# Shaping a nanobody interface against a bacterial toxin 35 domain

The target was the bacterial toxin 35 domain-containing protein from Caldisalinibacter kiritimatiensis.

Target sequence: MKAKHNWNKFKKDPKWSDVAPILIKVLKDGAETWEKNNQYIRTLTYKGETVVVRFIKDAEGLVKYISTAWCK

Starting nanobody, numbered sequentially along the chain: QVQLVESGGGLVQAGGSLRLSCAASGSISEILYMGWYRQAPGKERELVAAIFINGDIDYADSVKGRFTISRDNAKNTVYLQMNSLKPEDTAVYYCNFLILYRRGPSGIFGLYWGKGTPVTVSS

Predicted starting complex, target first:
Amino acid sequence: MKAKHNWNKFKKDPKWSDVAPILIKVLKDGAETWEKNNQYIRTLTYKGETVVVRFIKDAEGLVKYISTAWCK
Amino acid sequence: QVQLVESGGGLVQAGGSLRLSCAASGSISEILYMGWYRQAPGKERELVAAIFINGDIDYADSVKGRFTISRDNAKNTVYLQMNSLKPEDTAVYYCNFLILYRRGPSGIFGLYWGKGTPVTVSS
Repeated sequence: MKAKHNWNKFKKDPKWSDVAPILIKVLKDGAETWEKNNQYIRTLTYKGETVVVRFIKDAEGLVKYISTAWCK
Repeated sequence: QVQLVESGGGLVQAGGSLRLSCAASGSISEILYMGWYRQAPGKERELVAAIFINGDIDYADSVKGRFTISRDNAKNTVYLQMNSLKPEDTAVYYCNFLILYRRGPSGIFGLYWGKGTPVTVSS
């Protein structure tokens, strides 16, 4: 990813283990917007930064695959 | 390609205990998060307890002090020990895993749900 998704705004040298709690919080509390087909985003302001998670839903409407996540 | 199977649900009297288990099988890579959720009829699915790969644990306020989440990483299994059960705990309990499949600038994540295990707490 070219922008590195800006996770270092939250912690120096972040690992996916540092990102996971943020992803879960965005999936729980974020505002959802449809993009196309079965693809959606959820957006949440977290610690002063805008975090975006892009995902697809399964046939039952549950979040299935997270294709991209980033901090603006 | 990942199946989560819950077990341990059933009928129990108020004040009783149950232990739920959820095991993952299939194409298991790095599990970042294991959570327990529940859904009562006509209600939204709600978080009960979760454990992150770094060991951090979250509980819903309604279960703190009564429920304990734990895990066995070697078995890709999460547990929920439910003590002092109340009729309000009656629900279908679901497990939920966040799994990382690709390391790099743009990680790919699967979010998987089990089929659910019913818990009924009678007064």

All structures and binding outcomes here were predicted by computation, and none came from an assay.

## CDR3 and CDR2 along the target's strand and helix

In our computational screen, G104R with L111F was predicted to weaken binding relative to the starting design. In CDR3, L111 had touched target V63 and made a backbone hydrogen bond with K64. The larger F111 kept both and added packing against target I24, L27, K64 and I66, while position 104 made no lasting contact either way. These contacts did not explain the loss.

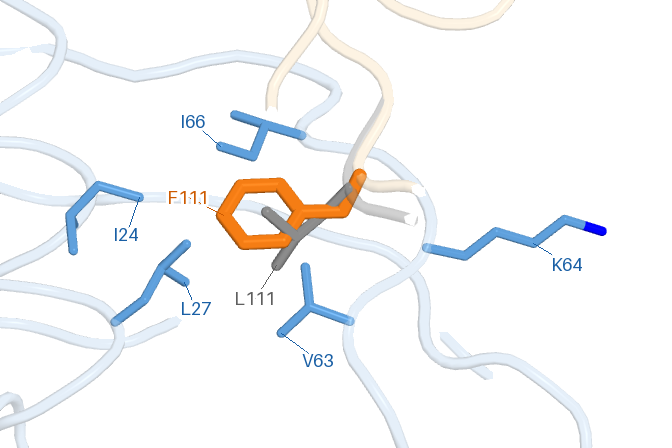
L111F is shown with target I24, L27, V63, K64 and I66, with the old side chain gray, the new one orange and target residues blue. The close-ups each come from a single predicted structure, whose polar contacts are dashed; the text counts only contacts that most of the models share.

The predicted effect of F52Y with L111F was unfavorable for binding. F111 again covered the wider patch. In CDR2, F52 had rested on target helix residues A20, P21 and I24, whereas Y52 reached only the last two, possibly at some cost. The starting design was retained.

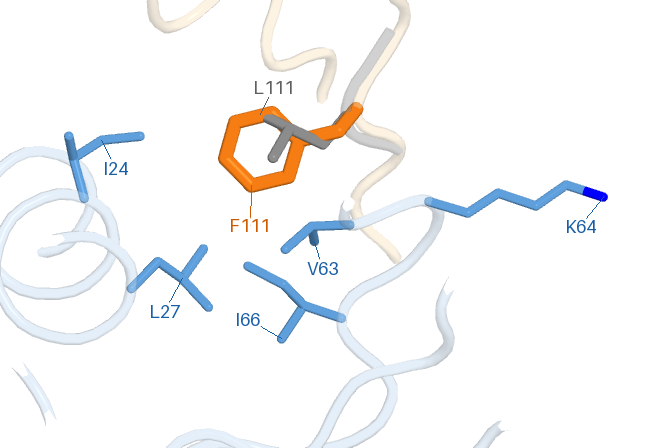
L111F is shown among target I24, L27, V63, K64 and I66.

Once F52W, L100R and P105V were made, the modelled interaction was greatly undermined, and the nanobody could not be placed reliably. Tryptophan added bulk where F52 had met the target helix, and arginine put a charge where L100 had met target W16. Either might have been responsible; P105 had made no stable contact.

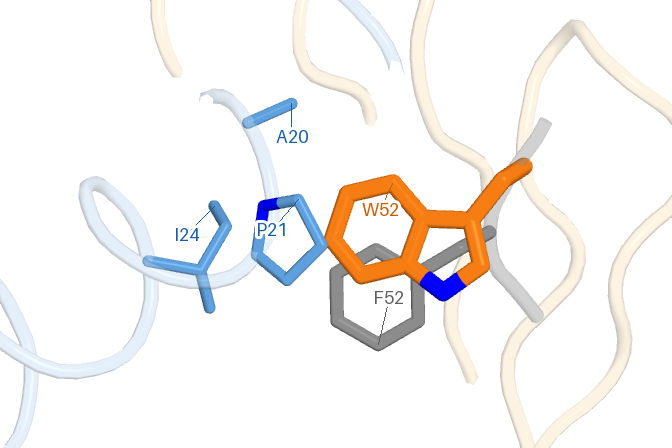
F52W is shown with target A20, P21 and I24.

The variant with F52Y, G110A and L111F outperformed the starting design in predicted binding and became the best design so far. G110 had only grazed target K64 and Y65, but the methyl group of A110 packed against Y65. F111 covered its wider patch and gained another hydrogen bond to target K64. Since F52Y with L111F had lost, G110A made the difference in this background, perhaps by both adding packing and steadying the backbone.

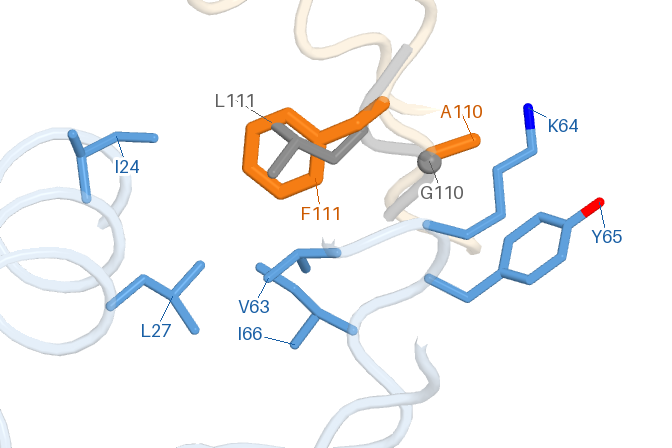
L111F and G110A are shown with target I24, L27, V63, K64, Y65 and I66.

## Around target I24 and W16

Y33L with F111W was predicted to weaken binding greatly, and no dependable bound structure emerged. Y33, in CDR1, had touched target I24, while F111 had spanned the target's helix and strand. Tryptophan may have been too large for that space, although its effect could not be separated from that of Y33L.

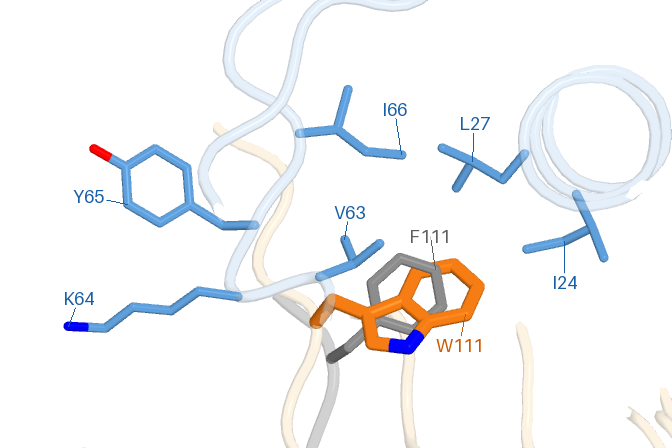
F111W is shown with target I24, L27, V63, K64, Y65 and I66.

For L100F with F111Y, the computed effect on binding was strongly unfavorable. F100 met target W16, as leucine had. Y111 kept the backbone pairing with target K64 but lost the extra hydrogen bond and its packing against K64 and I66, and binder Y52 left target I24. The added hydroxyl may have suited this largely nonpolar patch poorly.

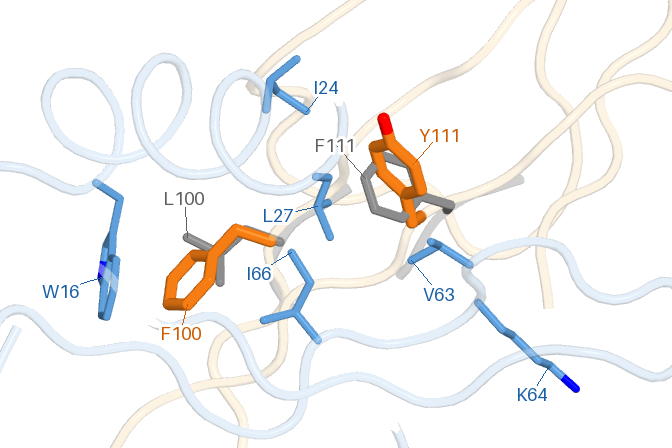
F111Y and L100F are shown with target W16, I24, L27, V63, K64 and I66.

With Y33L and Y52F in place, the predicted interaction was much weaker. L33 still touched target I24, and F52 still touched target P21 and I24. Only the extra hydrogen bond from binder F111 to target K64 disappeared, so the contacts explained little of so large a drop.

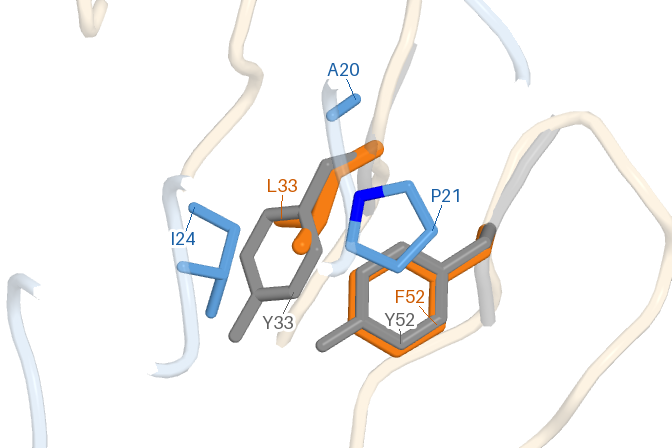
Y52F and Y33L are shown beside target A20, P21 and I24.

The Y52K and R102Q variant fell far below the best design so far in predicted binding, and its position on the target was uncertain. Lysine replaced a ring that had covered target P21 and I24, nonpolar residues with little to offer a charge. Binder R102 had only brushed target W16, but a contribution from its replacement remained possible.

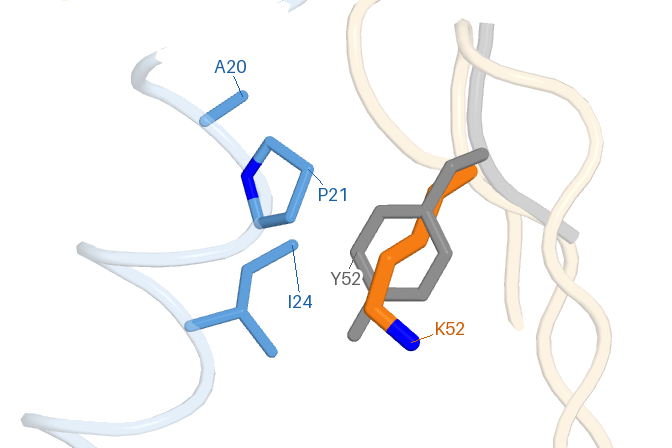
Y52K is shown with target A20, P21 and I24.

## CDR3 near target Y65 and W16

Together, Y33K, I108L and Y112P were predicted to weaken binding greatly. The nanobody shifted, though K33 still reached target I24. I108 had packed against target Y65, whereas L108 merely skimmed target I66 and S67. P112 lost tyrosine's faint contact with target K64, and neighboring F111 lost its extra hydrogen bond. Proline may have distorted the backbone beside the target strand.

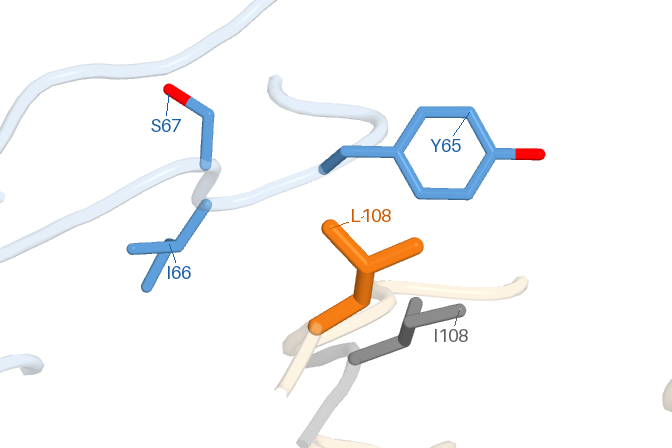
I108L is shown with target Y65, I66 and S67.

The modelled effect of L100F with R102Y was unfavorable for binding. F100 preserved the contact with target W16, while Y102 lost arginine's light touch on it. Binder F111 also lost its extra hydrogen bond to target K64, suggesting that the new rings had nudged CDR3.

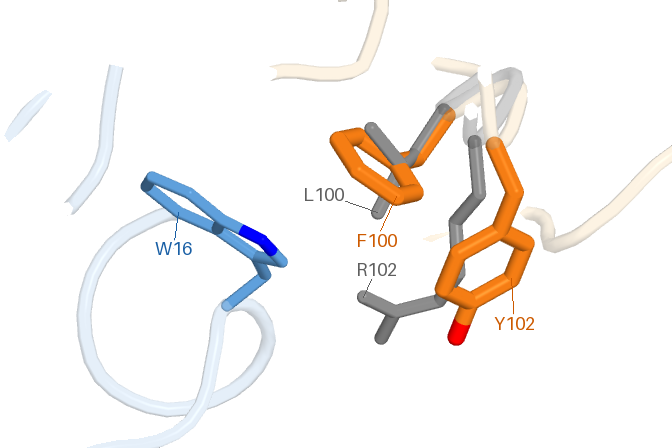
L100F and R102Y are shown with target W16.

Once D56E, P105G and A110P were introduced, the predicted interaction was severely undermined. E56 gained only a marginal contact with target P21, and G105 lost marginal ones with target M1 and K2. P110 gave up alanine's packing against target Y65, while binder F109 left target L23 and binder F111 lost its extra hydrogen bond. Proline's constrained backbone may have fitted this segment poorly.

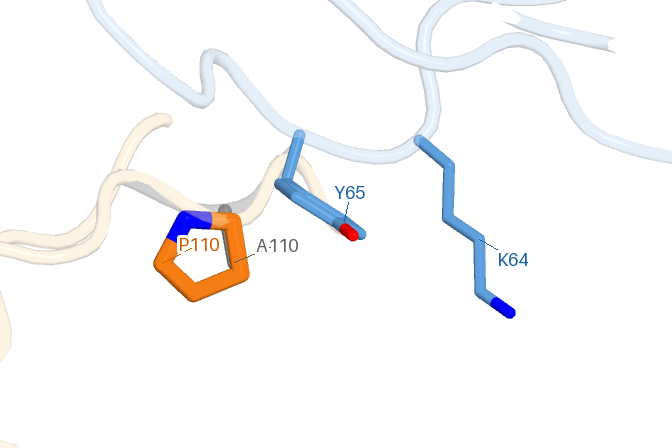
A110P is shown beside target K64 and Y65.

The I53L and A110G variant underperformed the best design so far in computed binding. L53 touched target S17, as isoleucine had. Without the methyl group, G110 only grazed target K64 and Y65, and binder F111 stopped packing against K64. This agreed with the earlier evidence for alanine at 110.

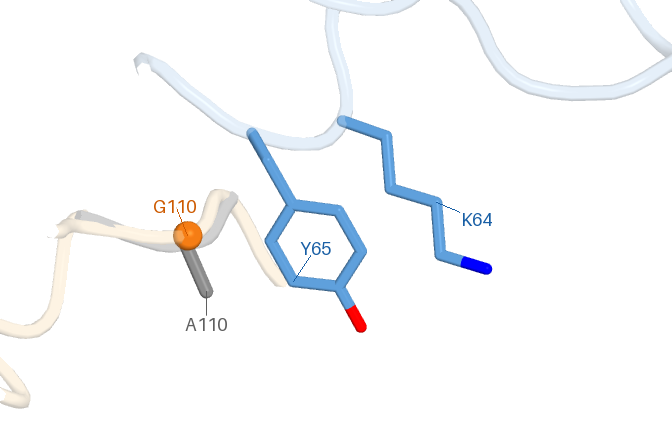
A110G is shown beside target K64 and Y65.

Y52M with F109E was predicted to leave binding about unchanged, and the pair was not carried forward. M52 kept the contacts with target P21 and I24. E109 lost target L23 but still packed against W16 and I66 and paired with the I66 backbone. New contacts elsewhere, including a salt bridge from binder D58 to target K28, may have offset the loss of the rings.

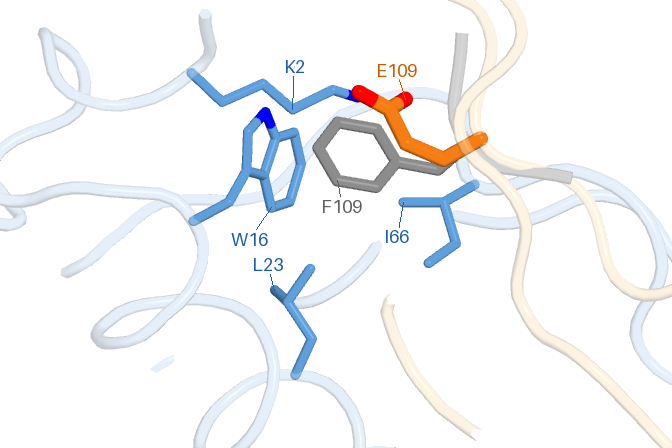
F109E is shown with target K2, W16, L23 and I66.

## The loops around the target helix

The predicted effect of I53G with G107D was favorable for binding, making this the best design so far. G53 retained little of isoleucine's contact with target S17, but binder L32 gained target W16 and S17, and binder Y52 gained target A20. D107 formed a new backbone hydrogen bond with target M1, while binder F109 left target L23. Removing bulk at 53 may have let the loops settle closer, though neither substitution was tested alone.

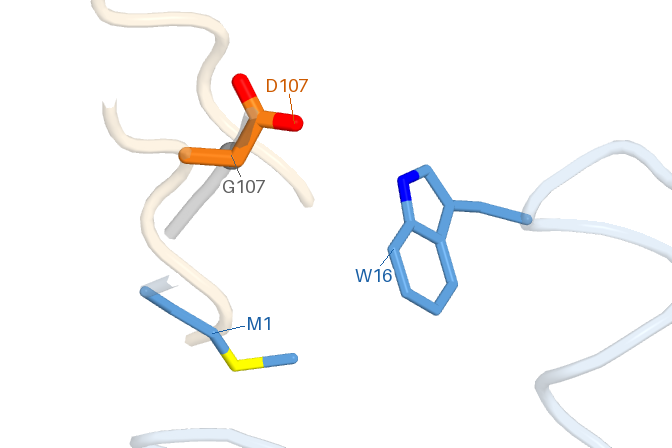
G107D is shown with target M1 and W16.

Once Y33A and G104R were made, the modelled interaction was strengthened, and both were carried forward. A33 gave up tyrosine's contact with target I24, and R104, like glycine, had no regular partner. Binder N54, however, gained hydrogen bonds to target D18 and the S17 backbone, and framework R45 reached target L62. These indirect gains may have outweighed the loss of binder L32's contact with target A20, D107's bond to target M1 and F111's extra bond to target K64.

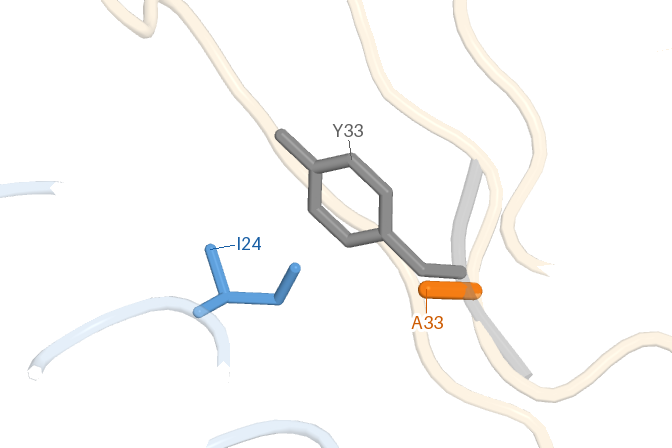
Y33A is shown with target I24.

The L98T and L100M variant fell far short of this new best design in predicted binding. M100 still met target W16. L98 had lightly touched target A20 and I24, whereas the smaller, polar T98 brushed only I24, and framework L47 lost target K28. Such modest changes did not fully explain the drop.

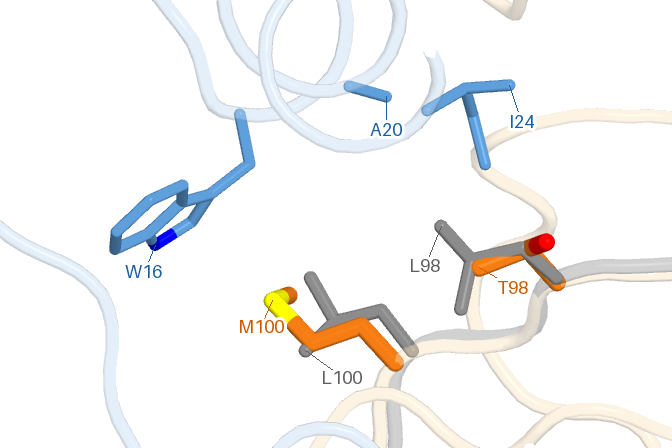
L100M and L98T are shown with target W16, A20 and I24.

G53E with L100P was predicted to weaken binding greatly. E53 packed against target S17, which glycine had barely reached, but binder N54 lost its packing there and both hydrogen bonds. P100 lost leucine's contact with target W16. Crowding in CDR2 and lost hydrophobic packing in CDR3 were both plausible causes.

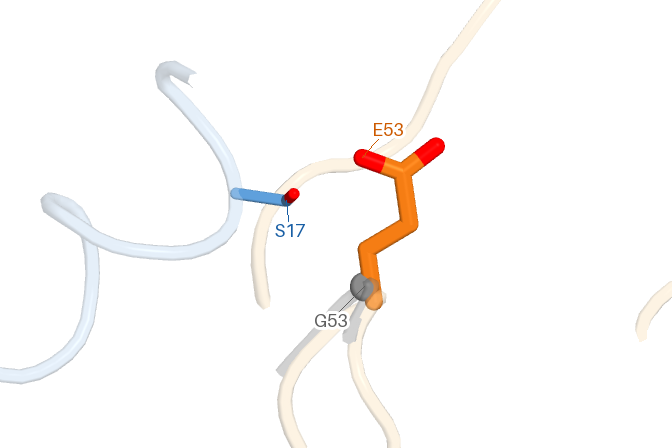
G53E is shown beside target S17.

## The surface between target W16 and the strand

For F109L with F111I, the computed effect on binding was unfavorable. L109 kept the contacts with target W16 and I66, and both positions retained their backbone pairing. The shorter I111, however, no longer reached target I24 and L27, and binder N54 lost its hydrogen bonds. The ring at 111 had probably helped by bridging strand and helix.

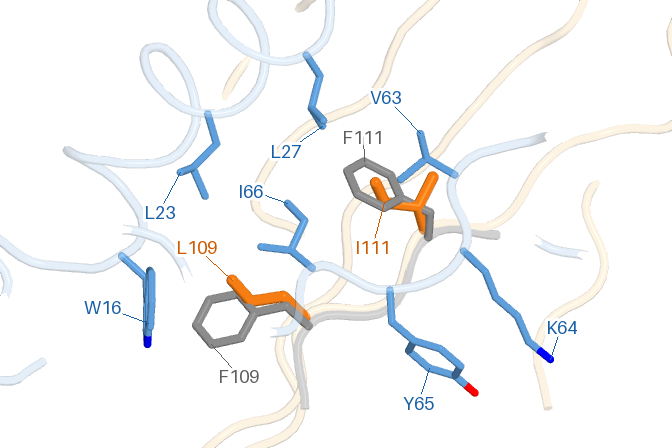
F111I and F109L are shown with target W16, L23, L27, V63, K64, Y65 and I66.

With L32F and D107K introduced, the predicted interaction was severely undermined, and no reliable arrangement of the complex was found. L32 had packed against target W16, and D107 had just touched it. Added bulk or the reversed charge might have disturbed that region.

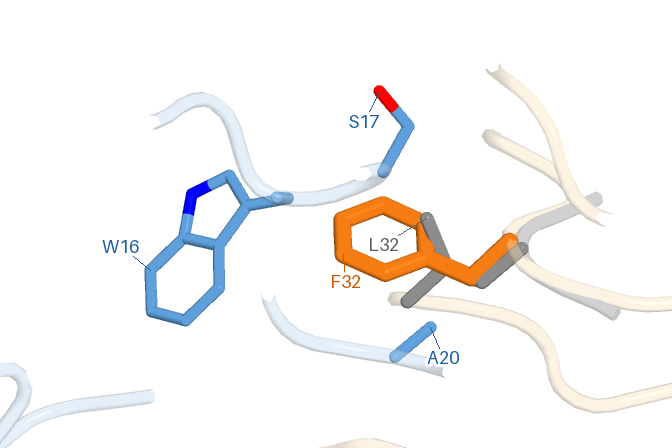
L32F is shown with target W16, S17 and A20.

## The interface as a whole

The best design overall carried Y33A, F52Y, I53G, G104R, G107D, G110A and L111F. Its interface was modelled with confidence, and its predicted binding was far better than that of the starting design.

Final sequence: QVQLVESGGGLVQAGGSLRLSCAASGSISEILAMGWYRQAPGKERELVAAIYGNGDIDYADSVKGRFTISRDNAKNTVYLQMNSLKPEDTAVYYCNFLILYRRRPSDIFAFYWGKGTPVTVSS

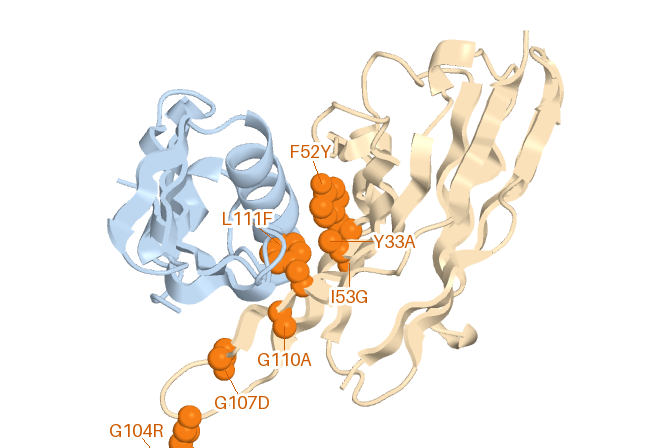
The final complex is shown with the target pale blue, the binder pale orange and the side chains that differ from the start as orange spheres.

The predictions favored a CDR3 that paired with the target strand, through backbone hydrogen bonds from binder 109 to target I66 and from binder 111 to target K64. Alanine at 110, lying with I108 against target Y65, had the clearest support. Alongside that alanine, phenylalanine was favored at 111, where it reached across to the target helix. Position 109 appeared more tolerant, since one variant carried glutamate there without a net loss.

Along the helix, the predictions favored binder leucines at 32 and 100 against target W16, tyrosine at 52 over target A20, P21 and I24, and asparagine at 54 bonding to target S17 and D18. Small residues at binder 33 and 53 belonged to improved variants, though each arrived with another substitution. Framework R45 and W113 covered target L62, and framework L47 met target K28.

The predictions disfavored variants with proline at binder 100, 110 or 112, glycine at 110, lysine at 33, 52 or 107, or any tested replacement of L100 or F111. Because these substitutions came in combinations, each was a reason for caution rather than a proven cause.